# Reshaping a minibinder against an ArnR1-like winged helix-turn-helix protein

Target, an ArnR1-like winged helix-turn-helix domain-containing protein from unclassified Nitrososphaerota: MSAAYGTNLMSSVMEGKTISRKVNFRCKHEILRDILGYVKEQPRIKTHIMHHCNLSYTMLSFYLQLCIGMGLLVWDLSNSGALRITESGHRLFQVLMMLKGGM

Starting binder, 83 residues: DKELAELFELGIEELKRLMKKEYELFKIILREQFPELSEEEKKEIERQYKEELDRDLAEIEKFARKFRKKMRKKEKKEKKKKQ

Computed backbone of the complex, before any changes:
Amino acid sequence: MSAAYGTNLMSSVMEGKTISRKVNFRCKHEILRDILGYVKEQPRIKTHIMHHCNLSYTMLSFYLQLCIGMGLLVWDLSNSGALRITESGHRLFQVLMMLKGGM
Amino acid sequence: DKELAELFELGIEELKRLMKKEYELFKIILREQFPELSEEEKKEIERQYKEELDRDLAEIEKFARKFRKKMRKKEKKEKKKKQ
Repeated sequence: MSAAYGTNLMSSVMEGKTISRKVNFRCKHEILRDILGYVKEQPRIKTHIMHHCNLSYTMLSFYLQLCIGMGLLVWDLSNSGALRITESGHRLFQVLMMLKGGM
Repeated sequence: DKELAELFELGIEELKRLMKKEYELFKIILREQFPELSEEEKKEIERQYKEELDRDLAEIEKFARKFRKKMRKKEKKEKKKKQ
């Protein structure tokens, strides 16, 4: 019972508020790759990123905070509500593509 | 090939730095969005999250070893063709 409670709580936090337990490194870097790849083409608003990347609101919020905090994305001052990719984001995207295809 | 290997190594290091910052961000968000959890519960969740990230870091190293081995084999084949 307590083990089941601990597992359920962790799953709820990971899936409902942050990254799910089912989301391992490969799932995490795939999400990052999708977000960066989508935003690198042009600035994108949050709801468009959420729809394109098939993310829950909680997952979107976590990844956007991560990307902004790491300097991979920034708010586009010329396009209110949109995020644009930075040079650091471009570099990380290239690495994530190498991981995907082995190149 | 030498340039590709260098870019790969730099990118791997960048990804590792990102994963360390991901853990710090997770701790902040956990405490902001779940203040009702006891300190012991928060620390257990953080510990389990860190364990998952450590496993992910191990997978990155495993992938890097495979990549380096593949690049050495490719380099040997190219040297053989030139001879």

The site is mostly helical and hydrophobic. It runs from the target's M10, V13 and F62, past L66 and M70, to L92, M98 and L99, with K28, H29 and R91 offering polar partners. The binder lays two helices against it, and its E22 and D56 both form salt bridges to target K28. All structures and effects on binding described here are computed predictions rather than measurements.

## 1. L15Y, Q33M, F34Y, K77E

With these four replacements, the modelled interface improves greatly. In the binder's first helix, Y15 keeps the leucine's contact with target L92 and adds packing and a hydrogen bond to target H29. Q33 only grazed the target, whereas M33 rests on its F62. In the loop, Y34 covers target M10 as well as V13, while position 77 stays out of contact. Extra hydrophobic burial plausibly helps, but the pose shifts and no single replacement can be credited. This mutant becomes the current lead.

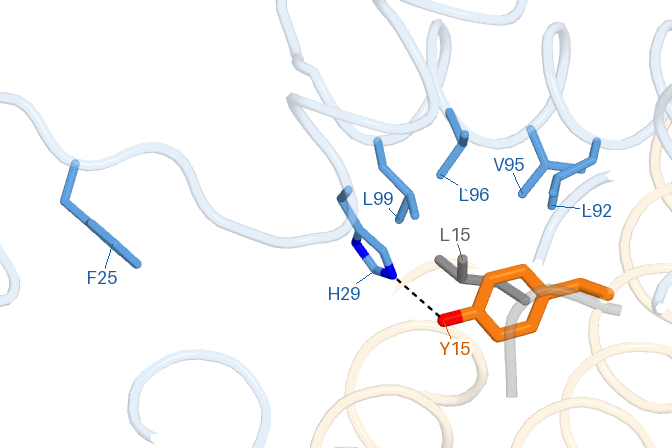
L15Y, old side chain gray and new orange, with target residues including H29 and L92 in blue. Only one of the repeated predictions is pictured each time, with dashes for its possible hydrogen bonds; the description keeps to bonds found in a majority of the models.

## 2. E22D, Y49M, E52A

This mutant scores far below the current lead. It has no reliable pose to inspect. Binder Y49 and E52 were marginal contacts, but E22 lay against target L66 and M70 while pairing with K28. A shorter aspartate may be unable to do both, though it was not tested alone.

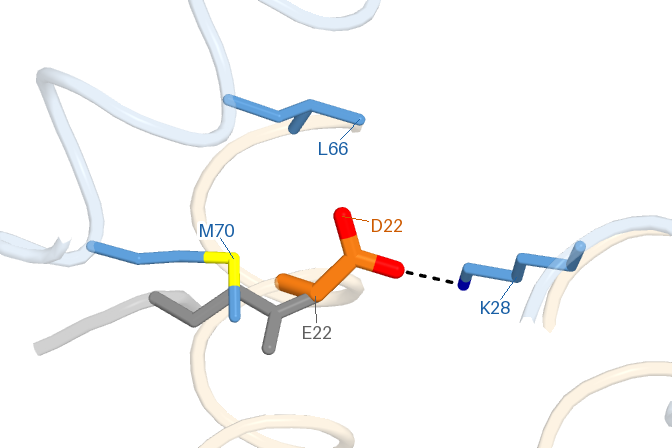
E22D with target K28, L66 and M70.

## 3. L25E

The calculation favors L25E, which is carried forward. Glutamate touches target G69 and M70 just as leucine did, and binder Y15 gains target V95. Perhaps the methylenes supply enough packing while the carboxylate stays solvated, but the contacts offer no clear explanation.

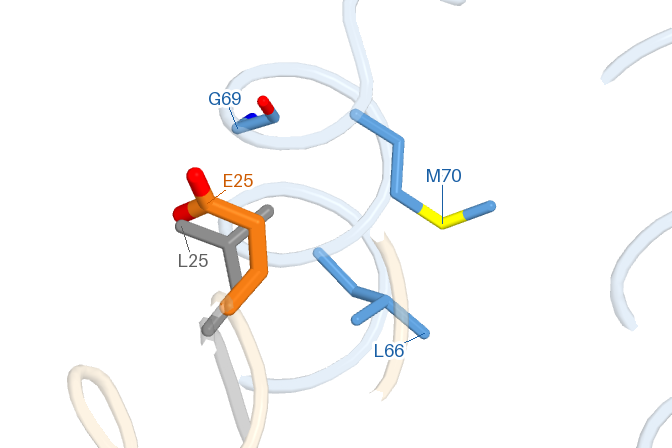
L25E beside target L66, G69 and M70.

## 4. L18Y, K21S, E22F, F63Y

Here the modelled interface deteriorates sharply, and no dependable pose emerges. All four binder residues made contacts: L18 with target M70, L72 and L92, K21 with M70, E22 with K28 and its neighbors, and F63 with L99 and G102. Crowding and the removal of a salt bridge are both plausible causes.

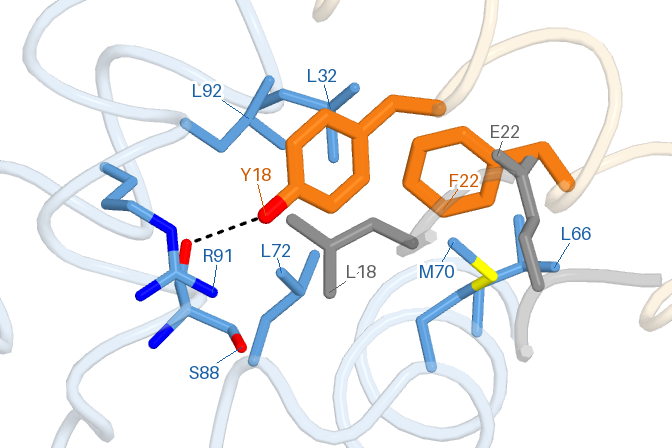
E22F and L18Y among target L66, M70, L72 and L92.

## 5. K21A

Alanine at binder position 21 is strongly disfavored by the calculation. The lysine lay against target M70, and without it the binder cannot be placed with confidence. Its long aliphatic stem probably covers the methionine, which neither alanine nor the earlier serine could do as well. Loss of the charge may also matter.

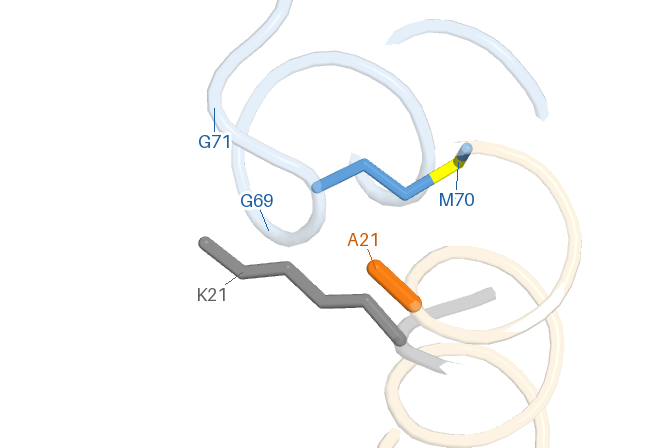
K21A superposed near target G69, M70 and G71.

## 6. L30M, L37A, F67L

The mutant scores about level with the current lead and is not kept. Binder M30 meets target M10 as the leucine did, and positions 37 and 67 have little or no contact either way. These modest changes appear tolerated.

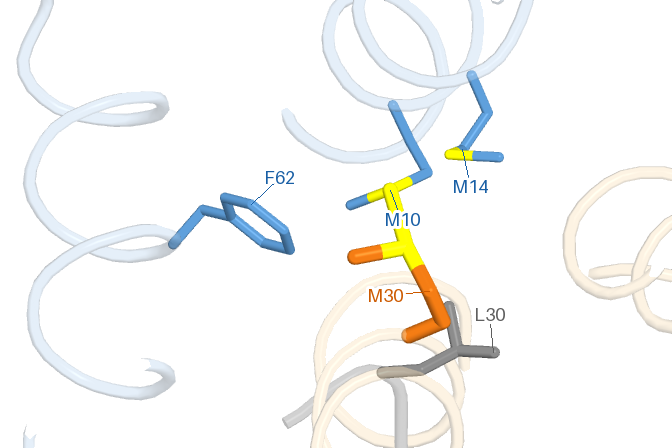
L30M with target M10, M14 and F62.

## 7. Y49H

Y49H scores above the current lead and takes its place. In the binder's second helix, the tyrosine leaned on target M14, while the histidine only brushes K28. The pose shifts, bringing binder M19 onto target L92 and binder I45 onto target L9, although binder L18 and E25 leave target M70. The smaller ring may help indirectly, by letting the helices settle differently.

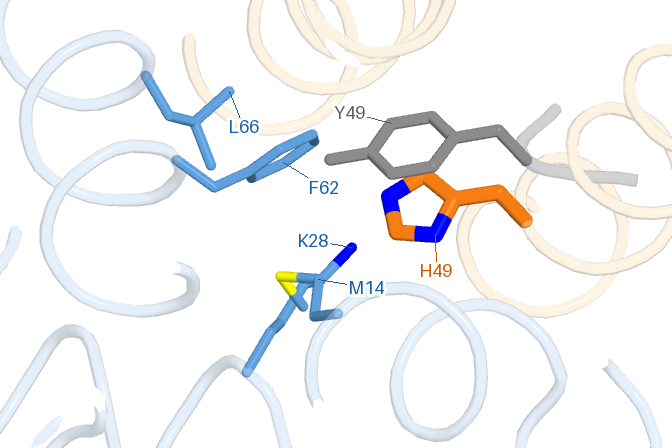
Y49H amid target M14, K28, F62 and L66.

## 8. R17E

Reversing this charge makes the modelled interface deteriorate markedly. Neither side chain makes much contact: arginine skims target S88, and glutamate skims M70. Yet the binder moves, and its M19, M33 and Y34 lose target L92, F62 and V13 respectively, despite gains elsewhere. Local contacts do not explain why it moves.

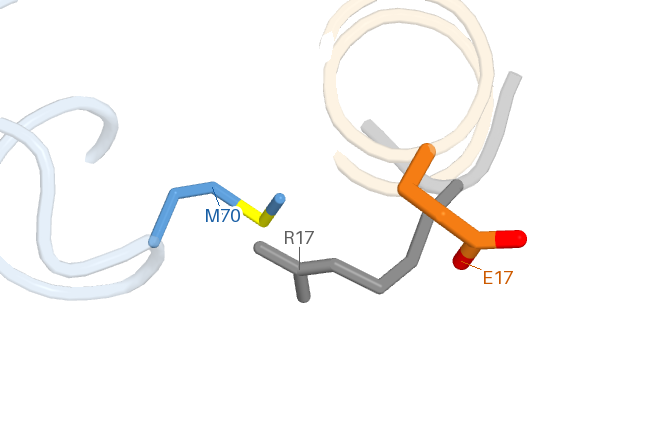
R17E superposed near target M70.

## 9. L18Y, E22F, E41K, D56E

The calculation heavily disfavors this combination. Binder Y18 trades target L72 for H29, L32 and M70, hydrogen bonding to the histidine. F22 retains the glutamate's packing but cannot form its salt bridge to target K28. E56 keeps its own bridge, and K41 leaves target I19. The pose shifts, and binder M19 again loses target L92. Both mutants pairing Y18 with F22 have fared badly, suggesting that added aromatic bulk suits this region poorly.

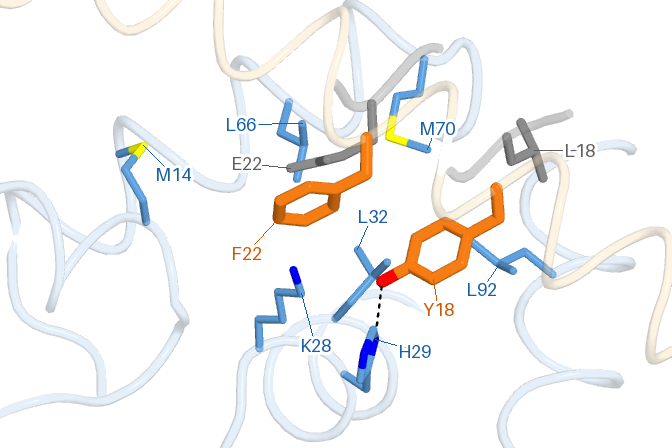
L18Y and E22F with target K28, H29, L32, M70 and L92.

## 10. I29D

I29D scores far below the current lead, with no trustworthy pose. The binder's isoleucine nestled against target F62, Q65 and L66. Burying a carboxylate on that largely nonpolar patch would probably cost hydration with little in return.

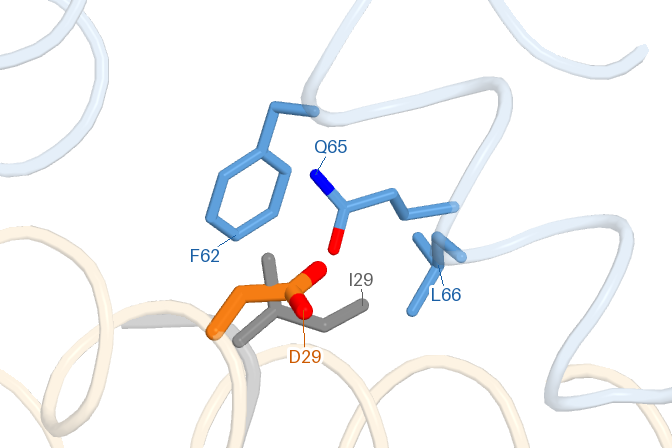
I29D superposed against target F62, Q65 and L66.

## 11. F63M

The modelled interface deteriorates substantially with F63M. The phenylalanine, in the binder's second helix, spanned target M98, L99, G102 and M103, whereas methionine reaches only L99 and M103. A flat ring likely fits the space beside the glycine better than a flexible chain does.

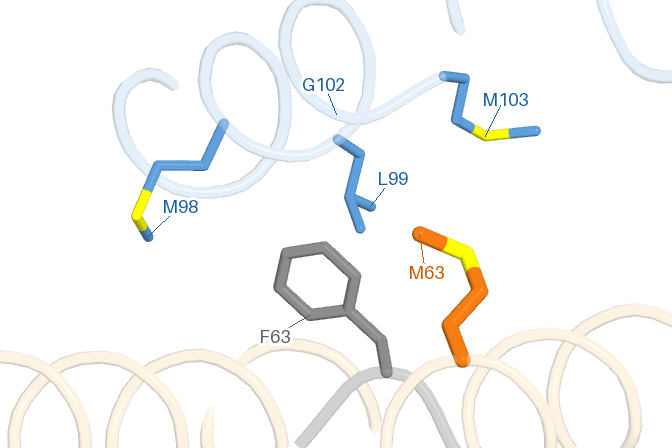
F63M at target M98, L99, G102 and M103.

## 12. D56E

Conservative as it is, D56E is strongly disfavored by the calculation. Glutamate preserves the salt bridge to target K28 and even adds a hydrogen bond to target H29. Meanwhile binder L18 gains target M70, and binder M19 loses target L92. The extra methylene may disturb how the helices sit, but the contacts do not account for so large a drop.

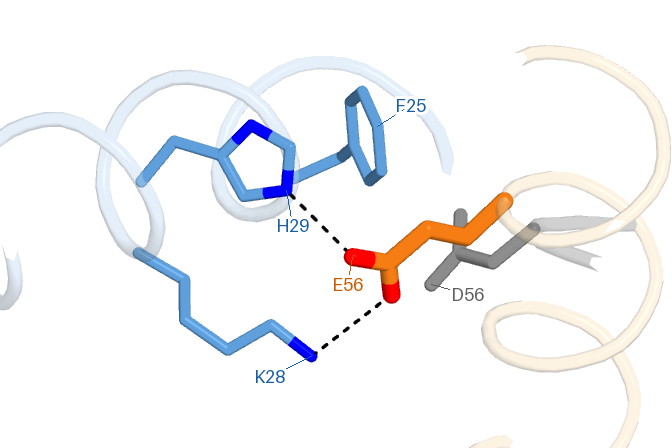
D56E superposed beside target F25, K28 and H29.

## 13. E14T, M33V, D56N

This mutant falls far below the current lead in score. No convincing pose is found. Binder E14 touched target R91, M33 covered target S61 and F62, and D56 paired with target K28. Removing two charges and shortening the methionine could each contribute.

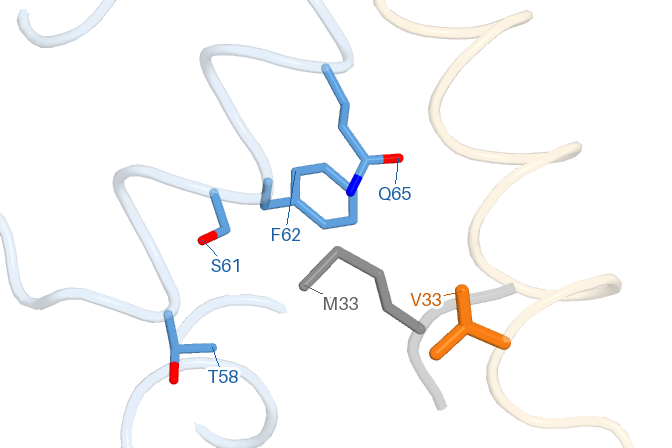
M33V superposed near target T58, S61, F62 and Q65.

## 14. E41R, I45L, F63W

With this trio the modelled interface deteriorates severely. Binder position 41 moves from target I19 to E15, L45 gives up the isoleucine's hold on target L9 and M10, and W63 misses target G102. In the shifted pose, binder F26, L30 and Y34 all lose target M10. Uncovering that methionine may be the problem, though the responsible replacement is unknown.

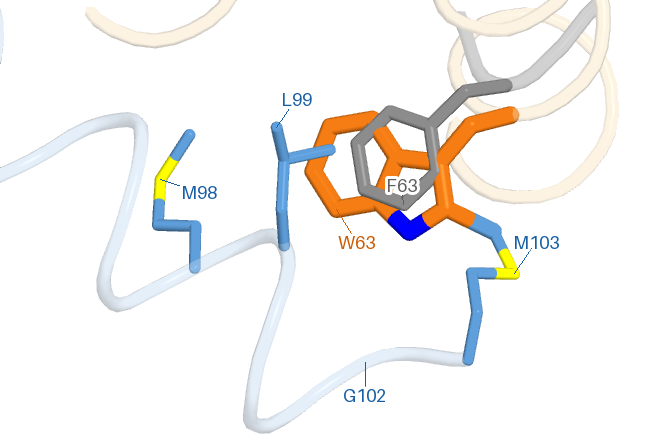
F63W superposed at target M98, L99, G102 and M103.

## 15. F26Y

F26Y scores below the current lead. The binder's ring stays on target F62 but loses M10, and binder Y34 loses target V13. The added hydroxyl presumably fits poorly in this hydrophobic cluster.

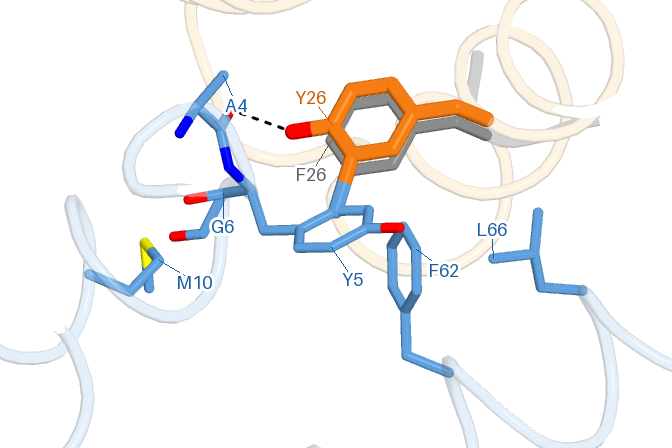
F26Y among target Y5, M10, F62 and L66.

## 16. E14D, Y15L, Y34F

The calculation disfavors these replacements by a wide margin. Binder D14 turns a contact with target R91 into a salt bridge, but L15 forfeits the tyrosine's hydrogen bond to target H29 and its packing on V95 and L99. Binder F34 keeps target M10 and gains G6, while losing V13, M14 and F62. The pose shifts too. Reverting Y15 is a reasonable suspect, but an unproven one.

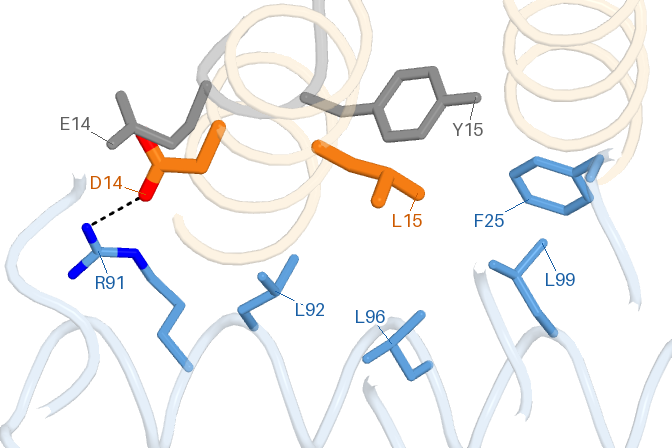
Y15L and E14D superposed near target F25, R91, L92 and L99.

## 17. I29V, E32R, Y34F

The modelled interface improves, and this mutant becomes the current lead. Binder V29 preserves the isoleucine's contacts with target F62, Q65 and L66. R32 hydrogen bonds to target Q65, which the glutamate only grazed. F34 holds target M10, V13 and F62, exchanging M14 for T58. Credit cannot be divided, but Y34F is evidently tolerated here, which hints that the previous loss came from its companions.

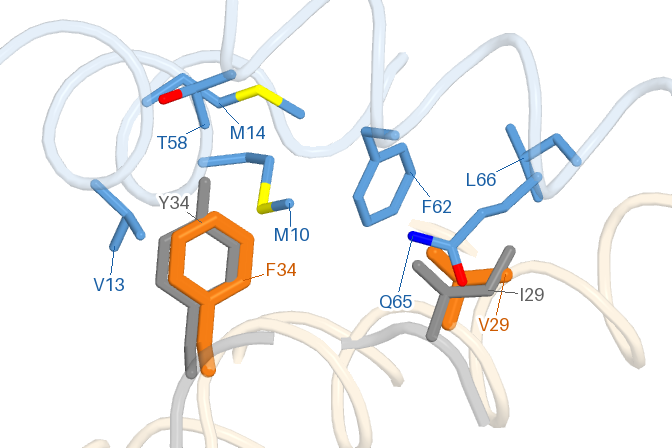
Y34F and I29V with target M10, V13, T58, F62, Q65 and L66.

## 18. L10Q

The score is essentially unchanged by L10Q, so the current lead stands. Neither side chain makes lasting contact with the target, which probably explains the indifference.

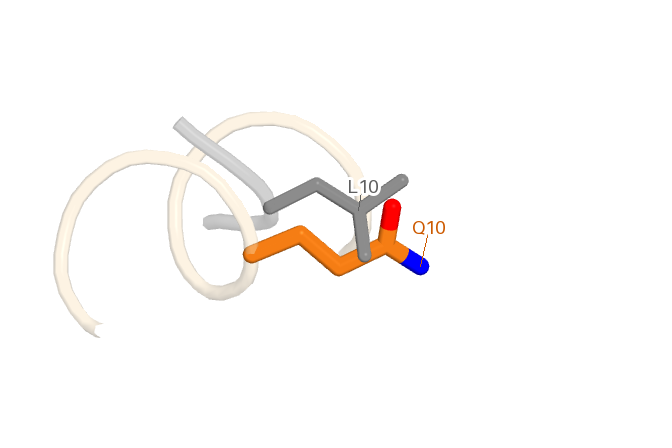
L10Q, with no target residue close enough to draw.

## What the target wants

The best design is mutant 17, which scores far above the start and has a confidently predicted interface. It carries L15Y, L25E, I29V, E32R, Q33M, Y49H and K77E, with position 34 back to phenylalanine.

Final binder: DKELAELFELGIEEYKRLMKKEYEEFKIVLRRMFPELSEEEKKEIERQHKEELDRDLAEIEKFARKFRKKMRKKEKEEKKKKQ

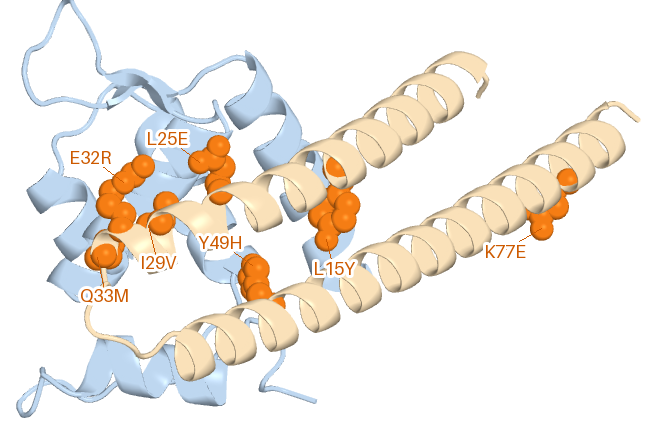
The final complex, target pale blue and binder pale orange, with side chains that differ from the start as orange spheres.

The predictions favor hydrophobic cover across the target's M10, V13, F62 and L66, supplied by binder F26, a branched nonpolar residue at 29, M33 and an aromatic at 34. Along the rest of the site, they favor binder K21 over target M70, L18 and M19 against target L92, and F63 beside target G102. Binder Y15, bonded to target H29, appears in every improved design, although it is never tested alone.

Among polar residues, the favored arrangement has binder E22 and D56 paired with target K28, together with R17, E25 and H49. Binder R32 offers a further hydrogen bond to target Q65.

The calculation argues against a carboxylate at binder position 17 or 29, truncating K21, lengthening D56, adding a hydroxyl to F26 or exchanging F63 for methionine. Less certainly, it disfavors large aromatics at 18 and 22 together. A new hydrogen bond or salt bridge is no guarantee of better predicted binding when established packing is lost.